Designing an antibody Fv against a Methylobacterium DUF6894 protein

The target was a DUF6894 family protein from Methylobacterium, and the sequence used may represent just one domain of it. The binding site lay mostly on its strands, extending onto a helix and a loop.

Target sequence: MPRYFFHFRDDHGSLGHVDTVLPDSGAARLAAIKMMGKVLSGEAEKMTLSEMWHLEVVDGAEAPVFALQIHSTSTGRNRRLAN

Starting antibody Fv: VH: QVQLVQSGAEVKKPGSSVKVSCKASGGSIYFYTVGWVRQAPGQGLEWVGSVAPLIEKTNYARKFQGRVTITADKSSNIAYMELTSLRFEDTAVYYCARGPTPLYRSSPRRPSDGMDVWGQGTTVTVSS VL: QSALTQPPSASGSPGQSVTISCTGTYNNIGGGNSVSWYQQHAGKVPKLMIFEDSARPSGVPDRFSGSKSGNTASLTVSGLQAEDEADYYCSSFDDSSLATVFGGGTKLTVL

Computed backbone of the complex, before any changes:
């Protein structure tokens, strides 16, 4: 069974990486979505939230399999304008 | 930066169990695979198994299957390795270890299996 | 039994180069799985010297180099120094056992 590698980062830098063996790239895509769901759920429990998360999935031959990027956008005030 | 600190030395009788802890500081283990490696006196390094907390995945080396349980607690940032039915040949130093922090610049394209952060080791002695 | 084969010993004089081999099978090194190398001084914890076949962690001097060809990986220590005297282990993921495997270790002596 192929091995897949999952790399996580946010707008502050690298969070880490994990790897696991999965049947195919479809399974790897589903696993990535579930993993990001866990990451976002954990972020909801924090006092300070990141505004960007990125997950990249590659296989054992370093071929890209899937990527997921999530942005949160604040509406309203822009602090740069508070001179 | 990241440090792994293990629980203290243990002396155990044959047939008993040991549970070694591995506490991370300076960074979370949640996004990593934590591996366990042992070294018997005068011998080489031997893989015991691993846990990836985020994906709830454990892997155990075949010779330990059925006797080892590896877990992690996200909130305390501690990984554990429990070995049961201890034998004299289980006498060893047990290490926990974690892979390198990924570089931010771009996604790695190559698989990485290296362990760059190591705990200080826990000596487990099985003696009558 | 070690899944990866290393010579039990190697030696060199200060300033020389020494190469330590690590031979696996098609289930690990020969299947394209990456190789890591660890240095362990007596009574100390292992230290990662090489990962992804040839990459060096920060703080590891460039006189340590790694390479891989077919089933065999090599660690070369150039400009040999007294502090390089240690045990060296290779490791790789094994596709058949779905686990990391280590070599038996090589004791490097600086003469």
């Amino acid at each position: 069974m192929p091995r897949y590698f999952f790399h996580f980062r946010d707008d502050h830098g690298s969070l880490g990486h994990v790897d696991t063996v999965l049947p195919d790239s479809g399974a790897a895509r589903l696993a990535a979505i579930k993993m990001m769901g866990k990451v976002l759920s954990g972020e909801a429990e924090k006092m300070t939230l990141s505004e960007m998360w990125h997950l990249e999935v590659v296989d054992g031959a370093e071929a890209p399999v899937f990527a997921l990027q999530i942005h949160s956008t604040s509406t309203g005030r822009n602090r740069r304008l508070a001179n | 930066q990241v440090q792994l600190v293990q629980s203290g030395a243990e002396v155990k009788k044959p047939g008993s169990s040991v549970k070694v802890s591995c506490k991370a500081s300076g960074g979370s283990i949640y996004f990593y695979t934590v591996g366990w490696v042992r070294q018997a006196p005068g011998q080489g390094l031997e893989w015991v198994g691993s846990v990836a907390p985020l994906i709830e995945k454990t892997n155990y080396a075949r010779k330990f299957q059925g006797r080892v349980t590896i877990t992690a607690d996200k909130s305390s940032n501690i990984a554990y390795m429990e070995l049961t039915s201890l034998r004299f040949e289980d006498t060893a130093v047990y290490y926990c270890a974690r892979g390198p922090t990924p570089l931010y610049r771009s996604s790695p394209r190559r698989p990485s299996d290296g362990m760059d952060v190591w705990g200080q080791g826990t000596t487990v002695t099985v003696s009558s | 039994q070690s899944a990866l084969t290393q010579p039990p010993s190697a030696s060199g004089s200060p300033g020389q180069s020494v190469t330590i081999s690590c031979t696996g099978t098609y289930n690990n090194i020969g299947g394209g799985n990456s190789v890591s190398w660890y240095q362990q001084h007596a009574g100390k914890v292992p230290k990662l010297m090489i990962f992804e076949d040839s990459a060096r962690p920060s703080g590891v001097p460039d006189r340590f180099s790694g390479s891989k060809s077919g089933n065999t990986a090599s660690l070369t220590v150039s400009g040999l120094q007294a502090e390089d005297e240690a045990d060296y282990y290779c490791s790789s993921f094994d596709d058949s056992s779905l686990a990391t495997v280590f070599g038996g270790g090589t004791k490097l002596t600086v003469l």

Residues are numbered sequentially along each chain, without an antibody numbering scheme. All structures and all gains or losses in binding were computed, and none was checked by experiment.

At the start, heavy-chain CDR-H1 lay along the target strand from Leu15 to His17, while CDR-H2 reached the helix carrying Met35 and Lys38. The long CDR-H3 spanned the target's Arg3, Phe5, Arg9, His17 and Glu62, and light-chain CDR-L3 also touched Arg3. Each trial mutated the best design so far, the incumbent, and was compared with it.

The first trial combined heavy-chain Phe31Leu and Leu54Ile with light-chain Phe93Tyr, and it outperformed the starting design in silico. In CDR-H1, Leu31 gave up phenylalanine's contact with target Gly16 but still packed against Phe8, Leu15 and Val39, keeping the backbone hydrogen bond to His17. In CDR-H2, Ile54 preserved leucine's contacts with target Phe8, Met35 and Lys38 and added Val18. Light-chain Tyr93 rested on target Arg3 as before. Aliphatic side chains may fit this hydrophobic patch well, though no single mutation could be credited. All three were carried forward.

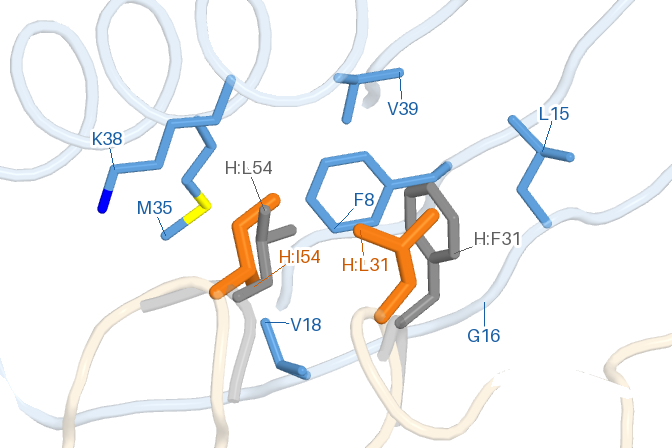
Heavy-chain Phe31Leu and Leu54Ile near target Phe8, Val18, Met35 and Val39, with old side chains in gray, new ones in orange and target residues in blue. Only one of the repeated predictions is pictured each time, with dashes for its possible hydrogen bonds; only those that persist from model to model count as bonds in the text.

Trial 2, heavy-chain Thr101Val with Pro102Tyr, underperformed badly in silico. In the incumbent's CDR-H3, Thr101 had grazed target Ser14 and Pro102 had packed against His7 and His17. The variant could not be placed reliably on the target. Trading a rigid proline for a bulky aromatic may have reshaped the loop, but losing the threonine hydroxyl could also have mattered.

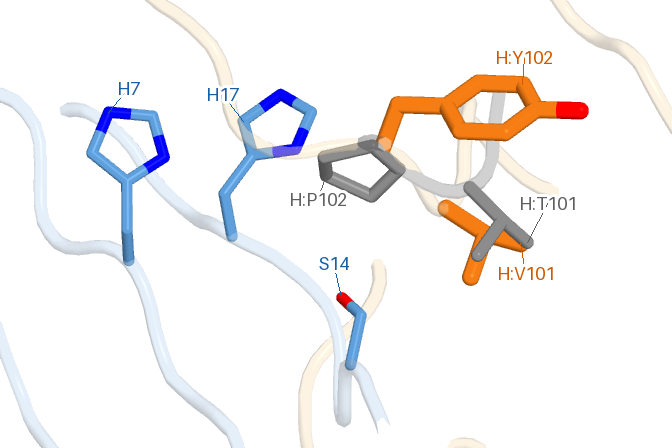
Heavy-chain Thr101Val and Pro102Tyr beside target His7, Ser14 and His17.

With heavy-chain Tyr32Ala, trial 3 underperformed the incumbent in silico. The tyrosine had covered target Leu15, Gly16 and His17, whereas alanine only brushed His17 and Val18, and heavy-chain Pro102 lost its packing on His17 too. Glycine leaves a strand's surface open for a flat ring to lie on, and a methyl group probably could not fill that space.

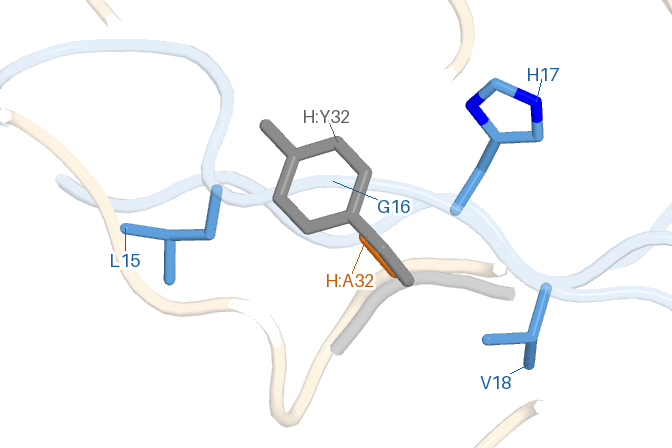
Heavy-chain Tyr32Ala against the target strand from Leu15 to Val18.

Trial 4 paired heavy-chain Gly99Ile with light-chain Tyr93Arg and underperformed by a wide margin in the calculations. Gly99 had lightly touched target His17, and Tyr93 had packed on Arg3, but the variant had no dependable binding pose. Isoleucine might have crowded the base of CDR-H3, or the new arginine might have repelled the target's.

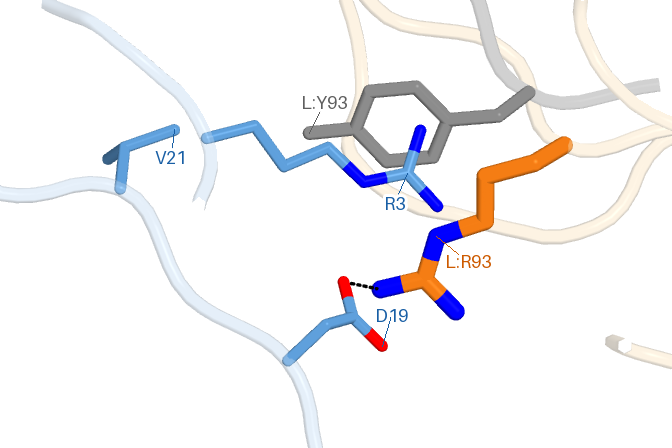
Light-chain Tyr93Arg near target Arg3, Asp19 and Val21.

In trial 5, heavy-chain Tyr104Trp underperformed severely in silico. This CDR-H3 tyrosine had made only glancing contact with target Arg9, yet with tryptophan no convincing complex emerged. So light a contact did not explain the result, although the larger ring may have been hard to accommodate.

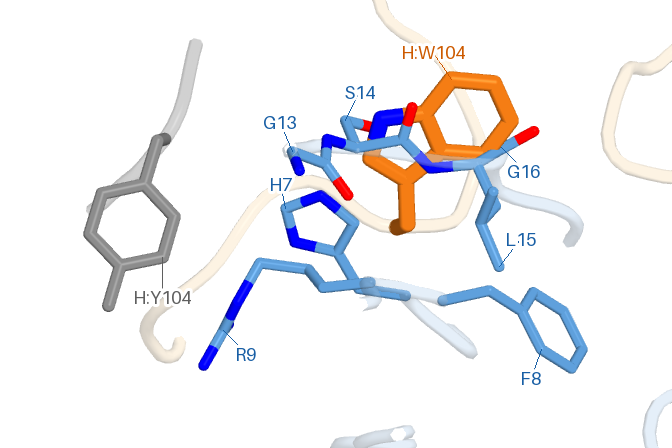
Heavy-chain Tyr104Trp, laid onto the earlier design's pose, near target Arg9 and Ser14.

Heavy-chain Leu31Arg, Tyr32Ile and Pro100Ala made up trial 6, which greatly underperformed in silico. The original residues had all engaged target His17, Leu31 and Pro100 through backbone hydrogen bonds and Tyr32 through packing. The variant's placement was uncertain. It put a charge at a hydrophobic contact, removed a ring and loosened CDR-H3, and any of these could have contributed.

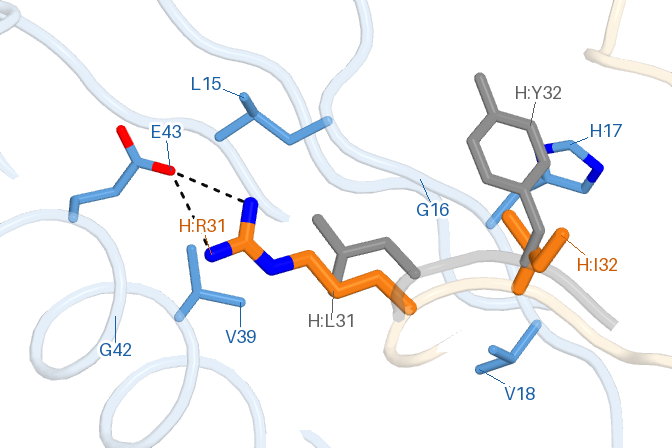
Heavy-chain Leu31Arg and Tyr32Ile near target Leu15, His17 and Val39.

Trial 7 introduced heavy-chain Leu103Asp and light-chain Leu98Ile, and the pair outperformed the incumbent in silico. Heavy-chain position 103 had no persistent target contact before or after, and light-chain position 98 lost a faint one with Val21. Elsewhere in CDR-H3, Arg110 gained a salt bridge to target Glu62. The benefit may therefore have come indirectly, through loop positioning, though from which mutation was unclear. Both were kept.

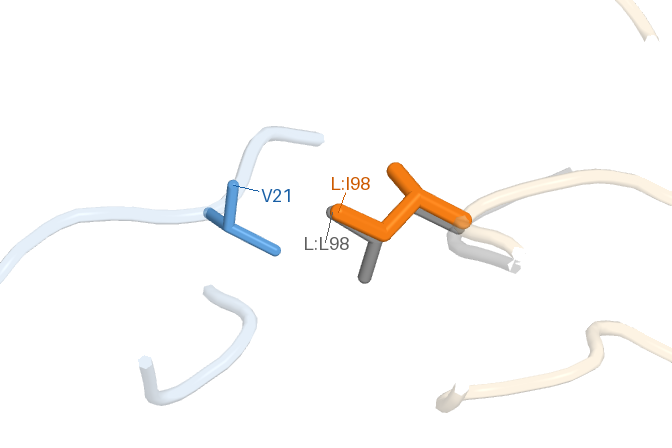
Light-chain Leu98Ile near target Val21.

Trial 8 made the single heavy-chain mutation Asp113Thr and underperformed in silico. The aspartate, in CDR-H3, had formed a salt bridge with target Arg3 while sitting close to the like-charged Asp19. Threonine removed both interactions and packed against Phe5 instead. The salt bridge was apparently worth more than the new packing and the relief from repulsion together.

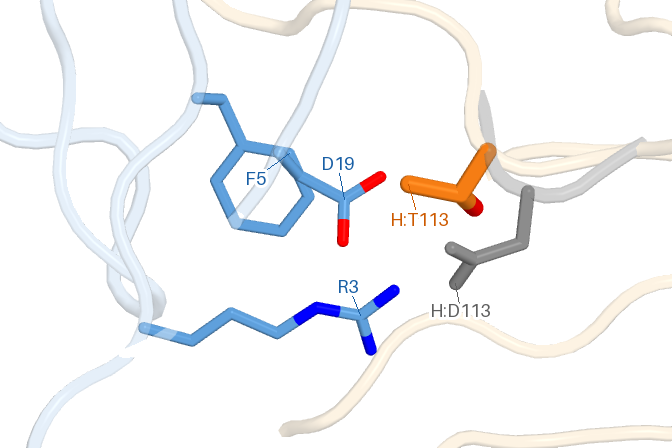
Heavy-chain Asp113Thr among target Arg3, Phe5 and Asp19.

Heavy-chain Ile55Leu, in trial 9, outperformed the incumbent in silico. Isoleucine had packed against target Thr20 and Met35, and leucine retained these while also reaching Val18. The two side chains are isomers, so moving the branch farther from the backbone probably gave a better fit between strand and helix. This design became the incumbent.

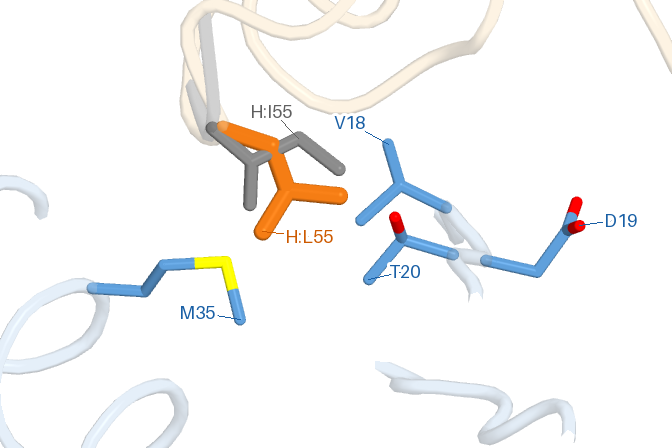
Heavy-chain Ile55Leu beside target Val18, Thr20 and Met35.

Trial 10 brought together heavy-chain Tyr32Phe, Ser112Asn and Asp113Thr, and its computed binding fell far below the incumbent's. Tyr32 had lain along target Leu15 to His17, Ser112 had skimmed Phe5 and His17, and Asp113 had paired with Arg3. No trustworthy pose was found for the variant. Since Asp113Thr had already been costly alone, the result could not establish whether Tyr32 needed its hydroxyl.

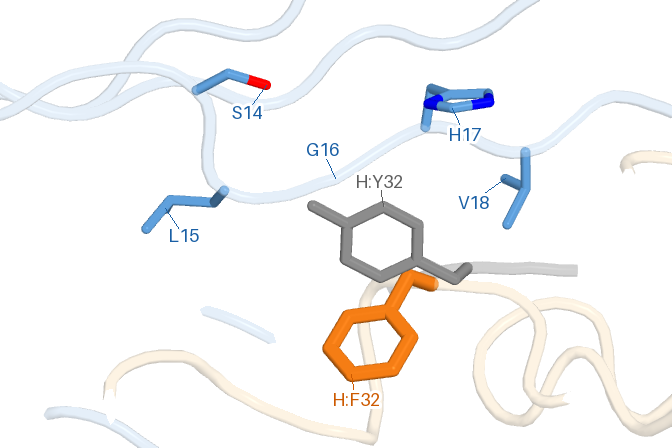
Heavy-chain Tyr32Phe beside target Leu15, Gly16 and His17.

For trial 11 the mutation was heavy-chain Arg109Pro, which underperformed in silico. Like the arginine, proline packed on target His7, and it added the target's Glu56. Heavy-chain Arg110 gained a backbone hydrogen bond to His7, and Pro111 reached target Val58. These added contacts did not account for the decline. Proline may have strained CDR-H3, or the positive charge may have been useful near an acidic part of the target.

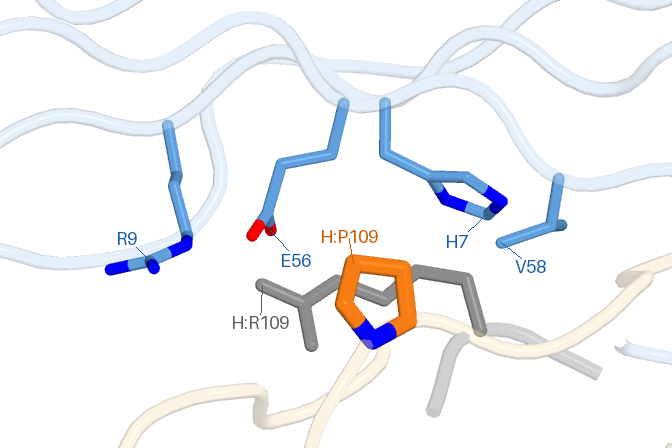
Heavy-chain Arg109Pro near target His7, Glu56 and Val58.

Trial 12 combined heavy-chain Arg109Pro with Ser112Asn and underperformed heavily in silico. Pro109 again met target His7 and Glu56, with heavy-chain Arg110 bonding to His7, while Asn112 touched Phe5 and His17 as faintly as serine had. Heavy-chain Thr33 gained a backbone hydrogen bond to target His17, and heavy-chain Asp113 packed on Arg3 and no longer sat close to Asp19. These seemingly helpful shifts left the large loss unexplained.

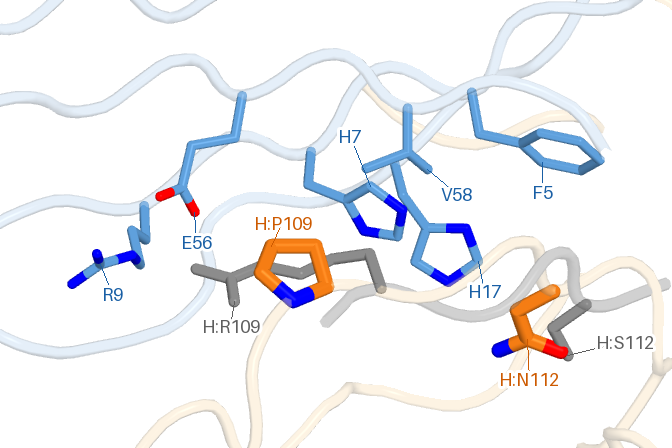
Heavy-chain Arg109Pro and Ser112Asn near target Phe5, His7, His17 and Glu56.

Heavy-chain Ser112Asn alone, in trial 13, roughly matched the incumbent in silico. Asparagine packed on target His17 where serine had only grazed it and Phe5, but this brought no clear benefit, and serine stayed. The mutation thus seemed tolerable by itself, even though it had appeared to deepen the cost of Arg109Pro.

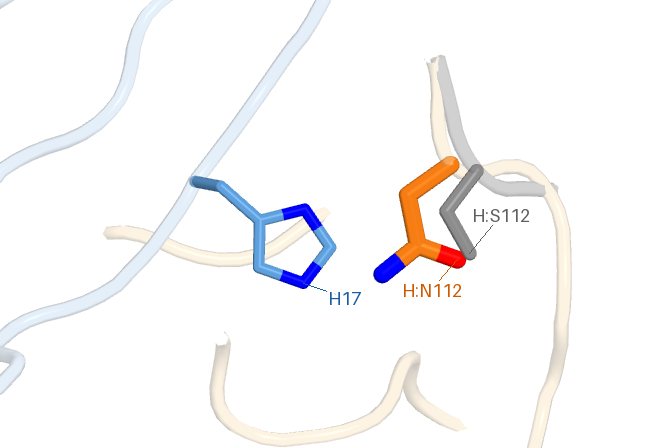
Heavy-chain Ser112Asn next to target His17.

Trial 14, heavy-chain Thr101Leu, underperformed sharply in silico. Threonine had scarcely touched target Ser14, yet the leucine variant could not be docked with confidence. As with valine earlier, a hydrophobic side chain had replaced a polar one, suggesting that the threonine helped to organize CDR-H3.

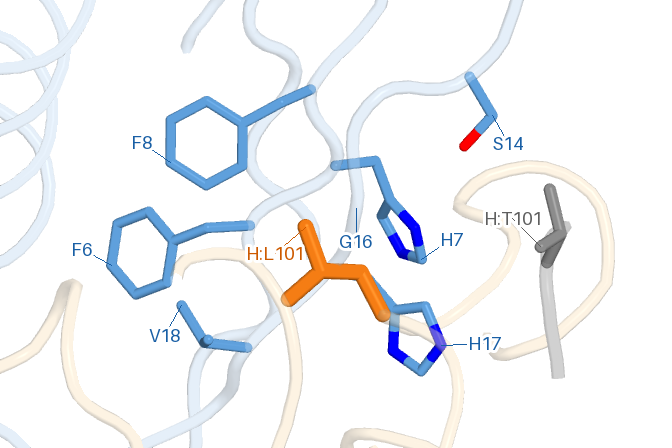
Heavy-chain Thr101Leu, laid onto the earlier design's pose, near target Ser14, Gly16 and His17.

In trial 15, heavy-chain Thr101Leu together with Ser107Gly underperformed the incumbent by a large margin in silico. Ser107 had made no lasting target contact and Thr101 only its slight one with Ser14, and the pose was again unresolved. Any flexibility that glycine added to CDR-H3 evidently did not offset the leucine.

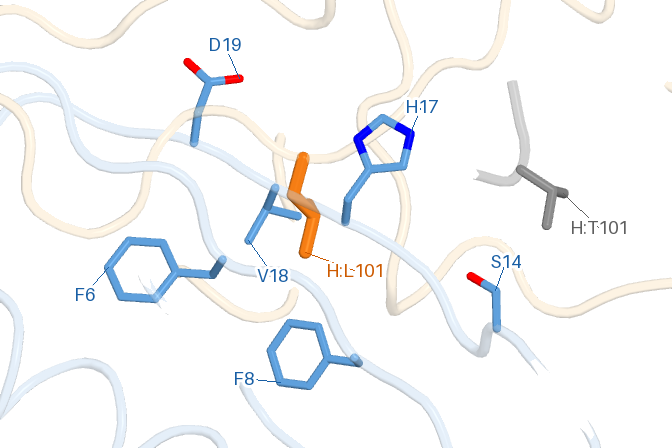
Heavy-chain Thr101Leu, laid onto the earlier design's pose, near target Phe8, Ser14 and His17.

Trial 16 placed glutamates at two heavy-chain sites, Leu31Glu and Asp113Glu, and underperformed in silico. Glu31 kept target Phe8 and the backbone bond to His17 but lost Leu15 and Val39. Glu113 preserved the salt bridge to target Arg3 and added packing on Phe5. Heavy-chain Thr33 gained hydrogen bonds to target His17 and Asp19, while heavy-chain Ile54 lost Phe8 and Pro100 lost its bond to His17. A charge in the hydrophobic patch seemed the likelier cause, although neither mutation was tested alone.

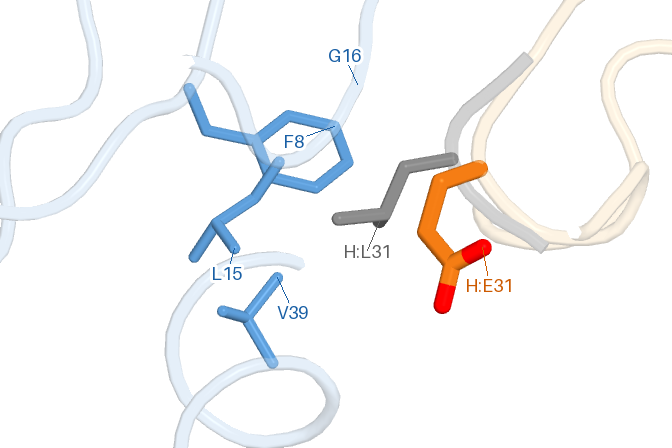
Heavy-chain Leu31Glu near target Phe8, Leu15 and Val39.

With heavy-chain Gly99His, trial 17 underperformed drastically in silico. Histidine touched target His17 as lightly as glycine had, but the surroundings shifted. Heavy-chain Leu31 lost target Val39, and Tyr32 lost Leu15 and Gly16. Heavy-chain Thr33 gained a backbone bond to His17 and Pro102 gained packing on His7, without making up the deficit. A bulky side chain here probably displaced CDR-H1, which would also fit the earlier isoleucine result.

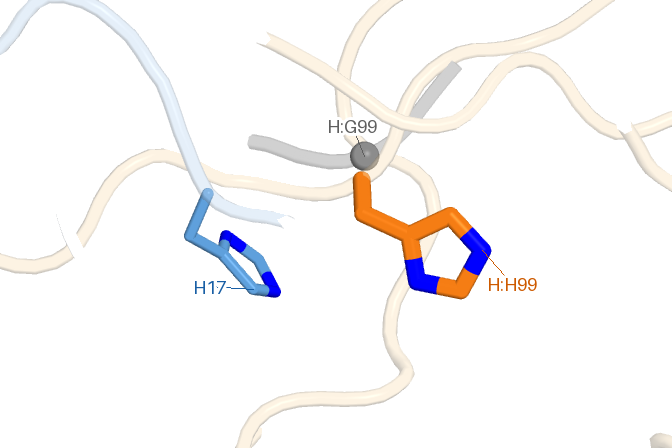
Heavy-chain Gly99His beside target His17.

The best design overall came from trial 9. It carried heavy-chain Phe31Leu, Leu54Ile, Ile55Leu and Leu103Asp with light-chain Phe93Tyr and Leu98Ile. It far outperformed the start in silico, and its interface was predicted with confidence.

Final sequence: VH: QVQLVQSGAEVKKPGSSVKVSCKASGGSIYLYTVGWVRQAPGQGLEWVGSVAPILEKTNYARKFQGRVTITADKSSNIAYMELTSLRFEDTAVYYCARGPTPDYRSSPRRPSDGMDVWGQGTTVTVSS VL: QSALTQPPSASGSPGQSVTISCTGTYNNIGGGNSVSWYQQHAGKVPKLMIFEDSARPSGVPDRFSGSKSGNTASLTVSGLQAEDEADYYCSSYDDSSIATVFGGGTKLTVL

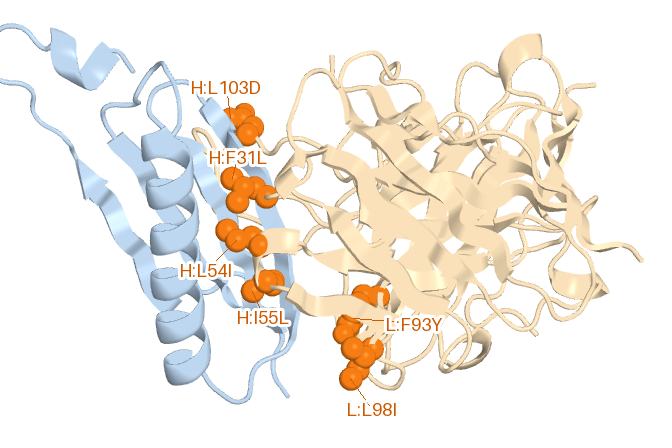
The whole final complex, with the target in pale blue, the binder in pale orange and side chains that differ from the start as orange spheres.

For this target, the predictions favored aliphatic side chains at heavy-chain positions 31, 54 and 55, covering the patch formed by target Phe8, Leu15, Val18, Met35 and Val39, with the clearest evidence for leucine at 55. They favored tyrosine at heavy-chain 32 lying along the strand, flanked by backbone hydrogen bonds from Leu31 and Pro100 to target His17. Around this core, the best model paired heavy-chain Asp113 with target Arg3, Arg110 with target Glu62, and Glu56 with target Lys38, while light-chain Tyr93 rested on Arg3. Of those salt bridges, only the first was probed by mutation.

The predictions argued against shrinking heavy-chain Tyr32, neutralizing Asp113 and, less certainly, putting a charge at position 31. Within CDR-H3 they disfavored bulk at Gly99, hydrophobic replacements for Thr101, tryptophan at 104 and proline at 109. Several of these residues hardly touched the target, so the models appeared to reward preserving the loop's shape over simply adding contacts.